Designing a minibinder for a bacterial acyl-CoA thioesterase II domain-containing protein

The target is a bacterial acyl-CoA thioesterase II domain-containing protein, or possibly one domain of it.

Target sequence: MLYILQLLSKEADMGAQIDDFCSLMELEGHGPDVYVGLSPDYPWGRVYGGQVVAQALRAAASTVEEERRVHSLHAYFIRGGTSDEPIRYEVDRLRNGRSFTTRRVVARQSDGAILNLSCSFQKDEEQVDIQESSLPDDAGNPDDYESENWAPLLERRPTNSNWSSSSGRAATWLKVHGPIPDDPILQACALAFASDDVPTEAVSTSHPKMTEVRDGWSGYADLFIGASLDHAIWFHRSARADEWQFHDFRSHGLNGGRGLSTGEIFTSDGLHVATVAQEALLRERTR

Starting binder: GVRKKMKAFFIFLEREVRELLKEAEKYPGSEELRKELKEFLEKIKKAYKELKGMEDDEEFDFSVQSEGPELQKKLQKLKRKLRKLIEKAKK

Backbone model:
Amino acid sequence: MLYILQLLSKEADMGAQIDDFCSLMELEGHGPDVYVGLSPDYPWGRVYGGQVVAQALRAAASTVEEERRVHSLHAYFIRGGTSDEPIRYEVDRLRNGRSFTTRRVVARQSDGAILNLSCSFQKDEEQVDIQESSLPDDAGNPDDYESENWAPLLERRPTNSNWSSSSGRAATWLKVHGPIPDDPILQACALAFASDDVPTEAVSTSHPKMTEVRDGWSGYADLFIGASLDHAIWFHRSARADEWQFHDFRSHGLNGGRGLSTGEIFTSDGLHVATVAQEALLRERTR
Amino acid sequence: GVRKKMKAFFIFLEREVRELLKEAEKYPGSEELRKELKEFLEKIKKAYKELKGMEDDEEFDFSVQSEGPELQKKLQKLKRKLRKLIEKAKK
Repeated sequence: MLYILQLLSKEADMGAQIDDFCSLMELEGHGPDVYVGLSPDYPWGRVYGGQVVAQALRAAASTVEEERRVHSLHAYFIRGGTSDEPIRYEVDRLRNGRSFTTRRVVARQSDGAILNLSCSFQKDEEQVDIQESSLPDDAGNPDDYESENWAPLLERRPTNSNWSSSSGRAATWLKVHGPIPDDPILQACALAFASDDVPTEAVSTSHPKMTEVRDGWSGYADLFIGASLDHAIWFHRSARADEWQFHDFRSHGLNGGRGLSTGEIFTSDGLHVATVAQEALLRERTR
Repeated sequence: GVRKKMKAFFIFLEREVRELLKEAEKYPGSEELRKELKEFLEKIKKAYKELKGMEDDEEFDFSVQSEGPELQKKLQKLKRKLRKLIEKAKK
């Protein structure tokens, strides 16, 4: 019995040195506006893009007054990161405005740049708050769905994994492993970390050959090569990313081996926390 | 480097699937799961052979980033199926 439980629960060893999200966000200062982050041990050797977005945002935030809140970021994934090398984050202080602060970050490893990211922080401002989007009726309860984890520090429970249809939608409950302090920048970084999990899945469900996929993954990996190309987040409201958040993404079509998807992120009680846009590579395998 | 980690990952996947297959053989009603495990094992071998033969370029980077997470998800799905089979057999 114990051996069977261990066999069934055993996963590839990921993140032996980095075992919580706060440790992942602890960047080492290497001179003015230069920070270095470490990676968990991803079994296949390439760094999850959401990590680099989160760490780049963390680096930018280290150059910004604490009371300013990130309201948006835009990133390009330039080269796949290597998990066995530190990542160097170089922050450029583009502007310190009265109301807005703008930063640019380039993430580098020995082979070159792996990401660049621009982000904007706003001084708190009291204005009317209107939410137009609602948690979808079919989101359900996270407890009713099964976990399908693939990355360290992230739990995912797909609610609309429809591999054999061309729905153009993917929706997943996501939770970053906590506890994460009630610190606005750490929670925003955790949301950014999780936000790269769903978009490529949504894009893939637009492809006509998705009707050929049986039993999920094996048809996808046999038919396609997929990767995130860029990433944009608009942060609307504060929430805890170490509690369940619903990521609901829809594809806007395919062209030239790429697909754009947009998604909305909600708390379980329906608060619209963020909106995401991402274009992904979706290339058919030949032969 | 990435190739060393990729090799270790595929060795881990093969070992895990073989252990799952051996355990599944102990339970009646496991024929479909055993078929899925055998098919997955062959796909793991094929995927590794293809990745091993690729040059270190943009296509290799995309392929590793695309396949790694999906192979991990499939392993978890198959482990979940075996867990359900074992729980049913206890009743």

All structures and binding changes here come from a computational model's assessment of each interface, not from measurement.

1. Q65→N + S66→Q is predicted to impair binding, so the starting design remains the incumbent. Both positions lie in binder helix 3, and position 65 rests against target R46 either way. S66 hydrogen-bonds to the backbone of target G226; the longer glutamine keeps that bond, adds one to the backbone of F224 and reaches Y220. However, binder E59 loses its salt bridge to target R283, so the local gains may come at a cost nearby.

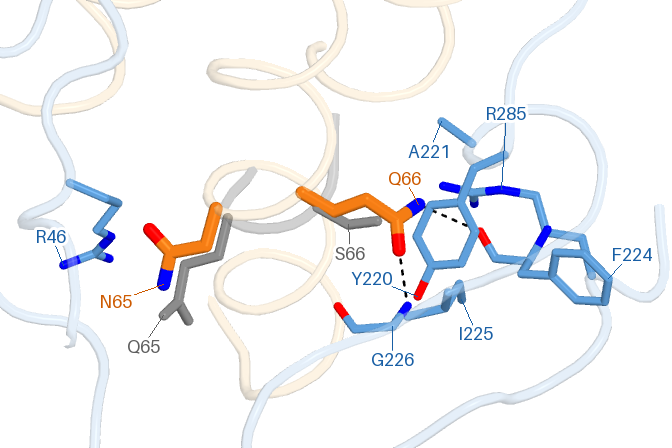
Q65→N + S66→Q near target R46, Y220, F224 and G226, with old side chains gray, new ones orange and target residues blue. In every panel, a dashed line is a polar contact in that particular model; the text goes by what most predictions agree on, which may be fewer bonds.

2. R83→K is predicted to be harmless but no improvement, and is not kept. In helix 3, the arginine lies against target L8 and hydrogen-bonds to its backbone. Lysine preserves the charge but only grazes L8, which suggests that this hydrogen bond is dispensable.

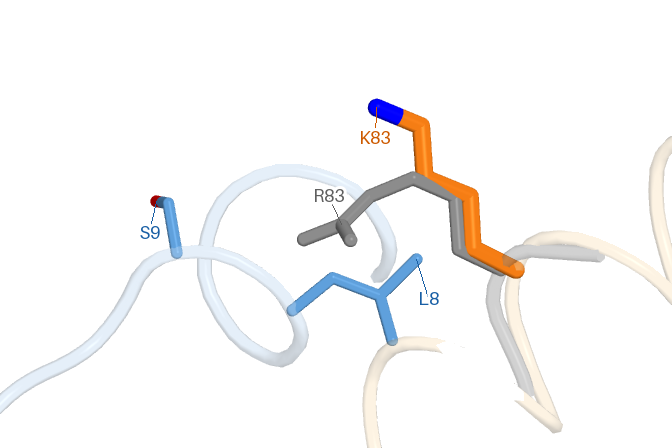
R83→K beside target L8 and S9.

3. D61→S + E70→A is expected to help, and the variant becomes the incumbent. Helix 3 gives up a salt bridge from D61 to target R46 and contact between E70 and target Y220. The smaller replacements make only glancing contacts, while binder K74 shifts from target W217 to S218. Shedding acidic groups that are costly to partly bury may help, but the contacts do not explain the gain, and neither change is tested alone.

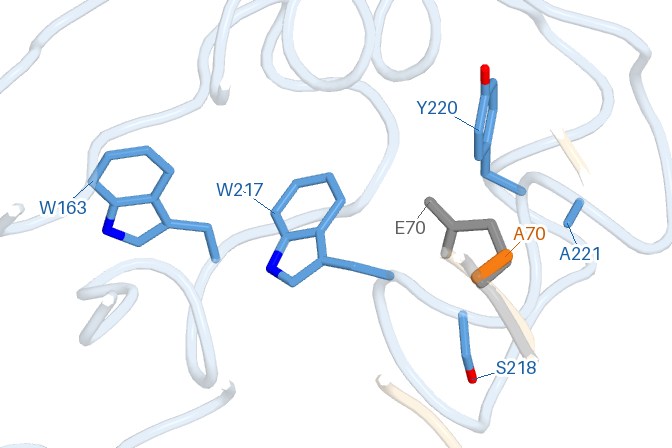
E70→A near target W217, S218, Y220 and A221.

4. S66→Y + G68→L is expected to hurt badly, and the binder can no longer be placed reliably. In the incumbent's helix 3, S66 sits against the target strand at I225 and G226, and G68 just brushes target W44. Two bulky replacements plausibly keep the helix from approaching so closely, though either could be responsible.

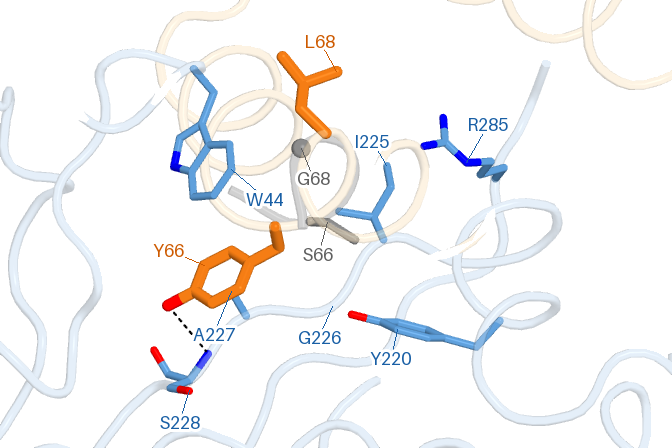
S66→Y + G68→L with target W44, I225 and G226.

5. V2→I + A70→I is predicted to be harmful. In helix 1, I2 keeps contact with target R46 and adds G45; in helix 3, I70 meets target W217, Y220 and A221. Meanwhile, binder K43 and K73 lose their packing against target D222 and R156, respectively. Added hydrophobic contact does not guarantee a better interface overall.

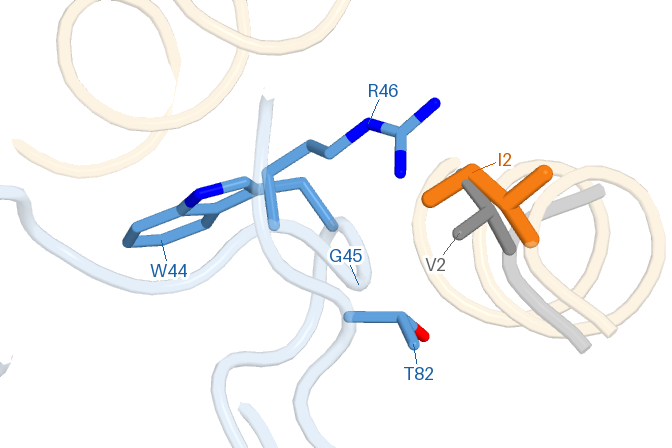
V2→I near target G45, R46 and T82.

6. F9→Q + A70→G is predicted to impair binding severely, leaving no dependable bound arrangement. F9, in helix 1, covers target A12, P43 and W44, a nonpolar patch poorly suited to glutamine's amide. Glycine at 70 may also destabilize helix 3, and the two effects cannot be separated.

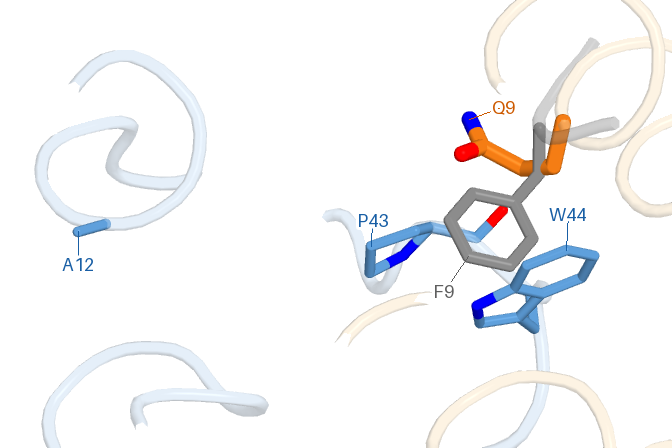
F9→Q with target A12, P43 and W44.

7. S63→Y + L82→R, both in helix 3, is expected to hurt. Tyrosine makes fuller contact than serine with target I225 and R285, and hydrogen-bonds to the latter. But L82 had a hydrophobic partner in target L8, whereas arginine finds no lasting one. Binder helix 1 also loses contacts with target I4, L7 and K10, suggesting a looser hold on the target's N-terminal segment.

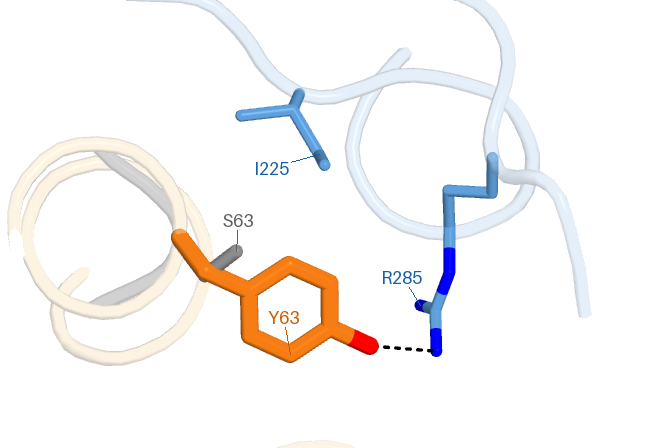
S63→Y beside target I225 and R285.

8. K79→R is predicted to be very harmful. This helix 3 lysine lies against target L8 and hydrogen-bonds to the backbones of L7 and K10. Arginine keeps no stable target contact, and the salt bridge from binder E59 to target R283 also goes. Since the charge is unchanged, shape probably matters: lysine's compact ammonium group may fit among backbone carbonyls where a broad guanidinium cannot.

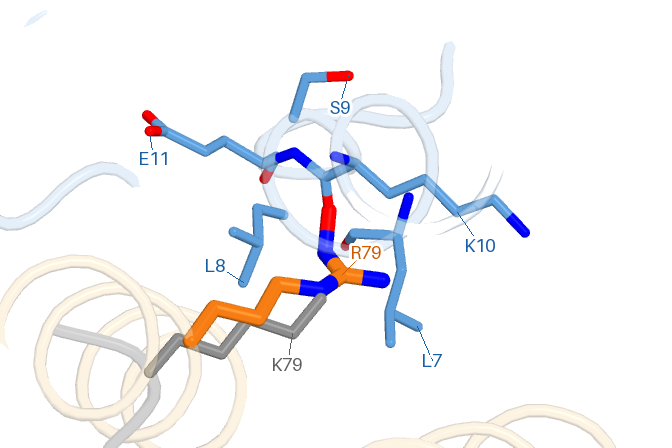
K79→R near target L7, L8 and K10.

9. P69→L is expected to hurt greatly, with no trustworthy placement of the binder. In helix 3, P69 nestles against target W44 and W150. Proline rings pack well on aromatic faces and also constrain the backbone. Leucine is hydrophobic too, so the loss likely reflects ring shape, helix geometry or both.

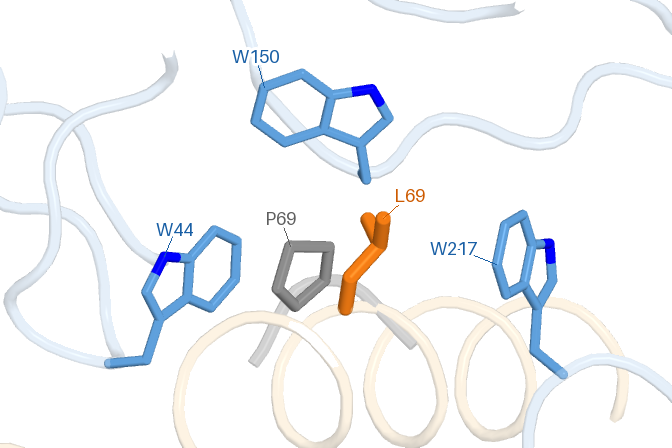
P69→L with target W44, W150 and W217.

10. E16→R + Q76→V is predicted to impair binding. The charge reversal in helix 1 trades a salt bridge with target K10 for one with D13. In helix 3, valine only skims target E11, against which glutamine had packed, and binder E59 again loses target R283. The new ion pair apparently does not offset these losses.

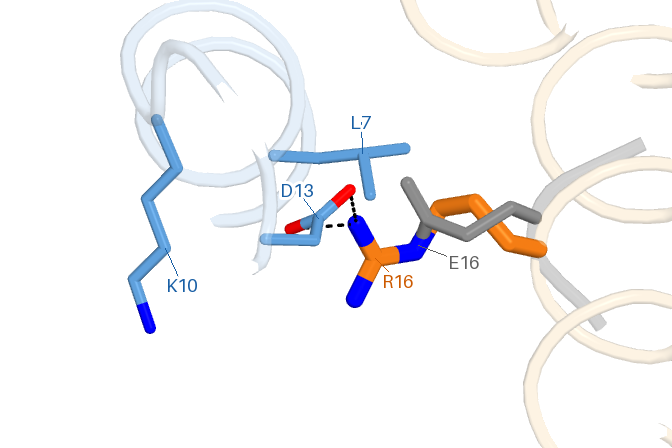
E16→R near target L7, K10 and D13.

11. V2→L + E19→M, both in helix 1, is predicted to be harmful. L2 adds contact with target G45. M19 rests against target Y3 but lacks glutamate's hydrogen bond to it and contact with L7. Binder L20 and K79 also lose packing against target L7 and L8, so a poorer fit to the target's N-terminal helix may contribute.

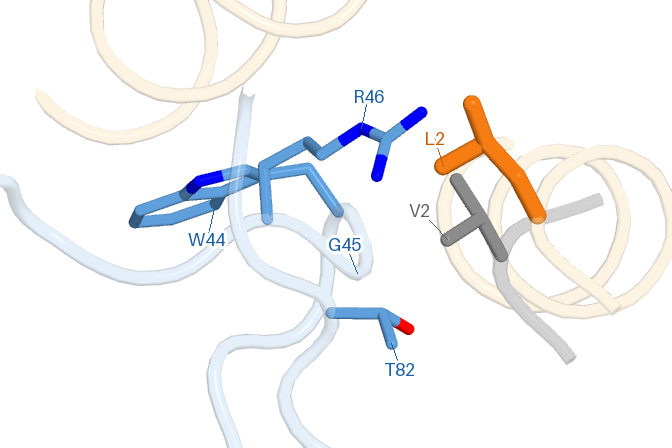
V2→L beside target G45 and R46.

12. K43→Y is predicted to improve binding and joins the incumbent. The helix 2 lysine formed a salt bridge with target D222. Tyrosine still lies against D222, but also packs against target R287 and hydrogen-bonds to both R287 and the backbone of A221. A broad ring with a polar tip seems to suit this patch of mixed charge. Elsewhere, binder M6 gains contact with target W44, and S63 gains a hydrogen bond to target R285 as binder E67 loses its salt bridge there.

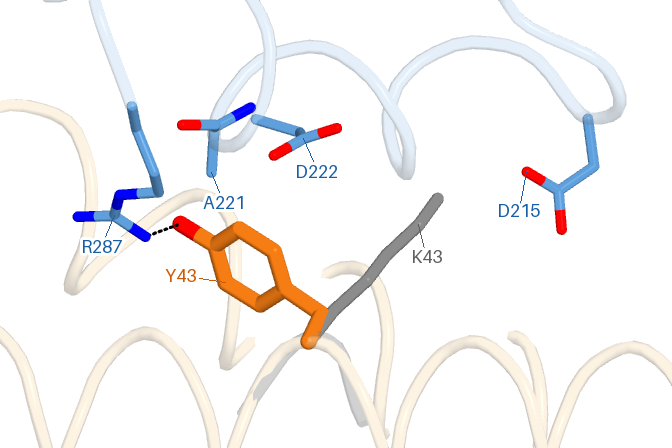
K43→Y with target A221, D222 and R287.

13. S66→Q, now on its own, is expected to hurt. Glutamine reaches target Y220 and I225 and bonds to the backbone of F224, but loses serine's hydrogen bond and packing at G226. Variant 1 kept that bond and still fell behind, so the likelier common explanation, consistent with variant 4, is that a small residue fits best against this strand.

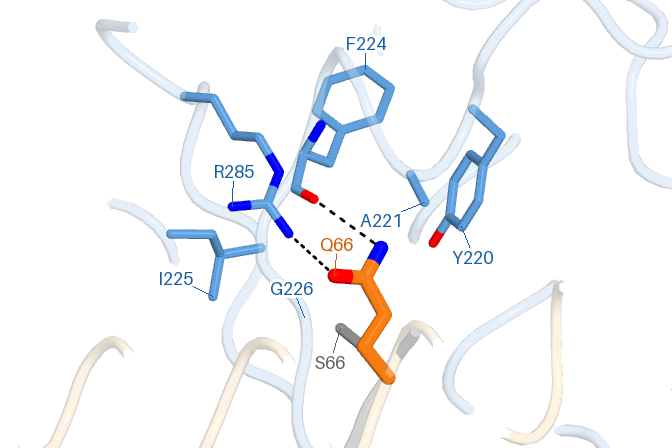
S66→Q near target Y220, F224, I225 and G226.

14. A47→V + Q76→M is predicted to impair binding sharply. In helix 2, valine loses alanine's faint contact with target R287, while methionine in helix 3 settles against target E11. Binder M6 and S66 lose packing against target W44 and G226. These modest shifts do not readily explain so large a drop.

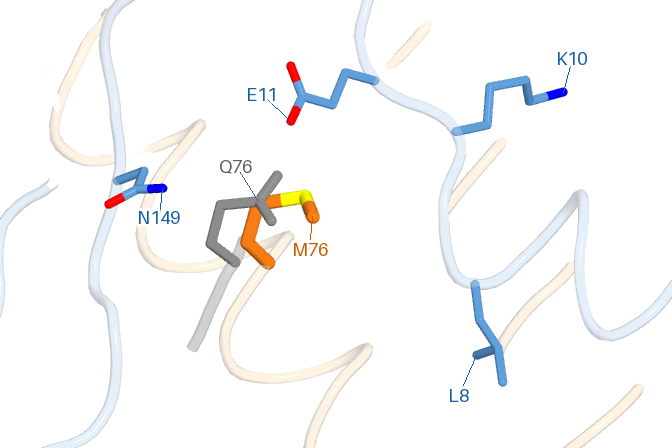
Q76→M near target E11 and N149.

15. F62→E + Q76→H is expected to hurt severely. In helix 3, F62 covers the hydrophobic target residues A227 and L281; glutamate leaves them and only grazes I225 and R283. Histidine gains a hydrogen bond to the backbone of target S147. Loss of the aromatic anchor is a plausible cause, although this pair does not isolate it.

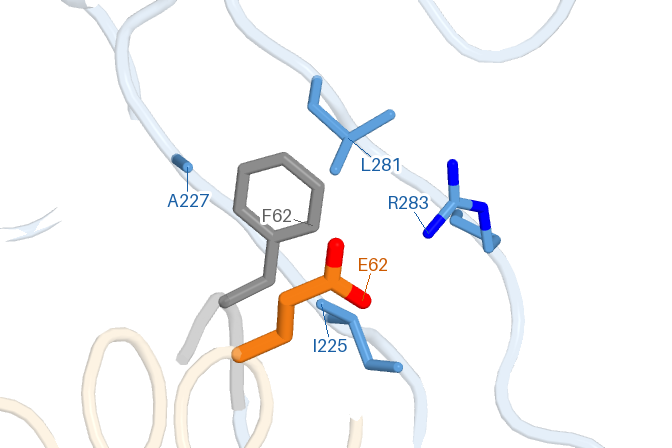
F62→E with target I225, A227, L281 and R283.

16. K73→A + Q76→N, both in helix 3, is predicted to be helpful and is kept. Alanine retains contact with target W150 while removing a positive charge near target R156. Asparagine hydrogen-bonds to the backbone of target N149, which the incumbent's glutamine only brushed. Relief of repulsion and better polar geometry may both contribute. Binder E50 also gains a salt bridge to target R285, though helix 1 loses packing at target E11 and A12.

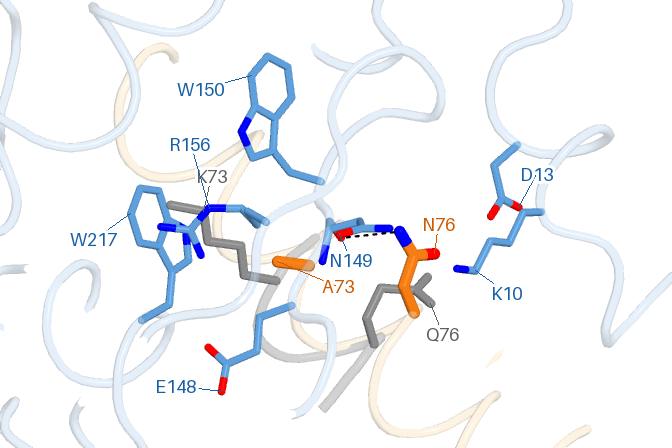
K73→A + Q76→N near target E148, N149, W150 and R156.

The best design carries K43→Y + D61→S + E70→A + K73→A + Q76→N and is predicted to bind far better than the start.

Final binder: GVRKKMKAFFIFLEREVRELLKEAEKYPGSEELRKELKEFLEYIKKAYKELKGMEDDEEFSFSVQSEGPALQAKLNKLKRKLRKLIEKAKK

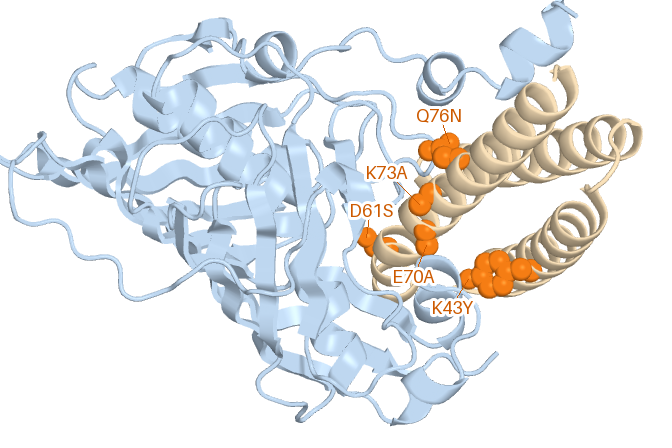
The final complex, with the target pale blue, the binder pale orange and side chains that differ from the start as orange spheres.

The predictions favor an interface carried by binder helix 3, with support from helices 1 and 2. Its nonpolar anchors are F9 on target P43 and W44, F62 on target A227 and L281, P69 on target W44 and W150, and L82 on target L8. Its polar contacts favor particular lengths and shapes: serine at 66 for the target strand at G226, lysine at 79 for the target backbone near L7, and tyrosine at 43 for target D222 and R287. Single changes support the choices at 43, 66, 69 and 79; the others rest on paired changes.

With that same caution, the predictions favor serine at binder position 61, alanine at 70 and 73, and asparagine at 76. They disfavor bulk at 66 and 68, polar or charged replacements for the nonpolar anchors, and changes that loosen contact with the target's N-terminal helix. They also warn against assuming that shared charge or hydrophobicity makes a swap safe, as with arginine at 79 or leucine at 69.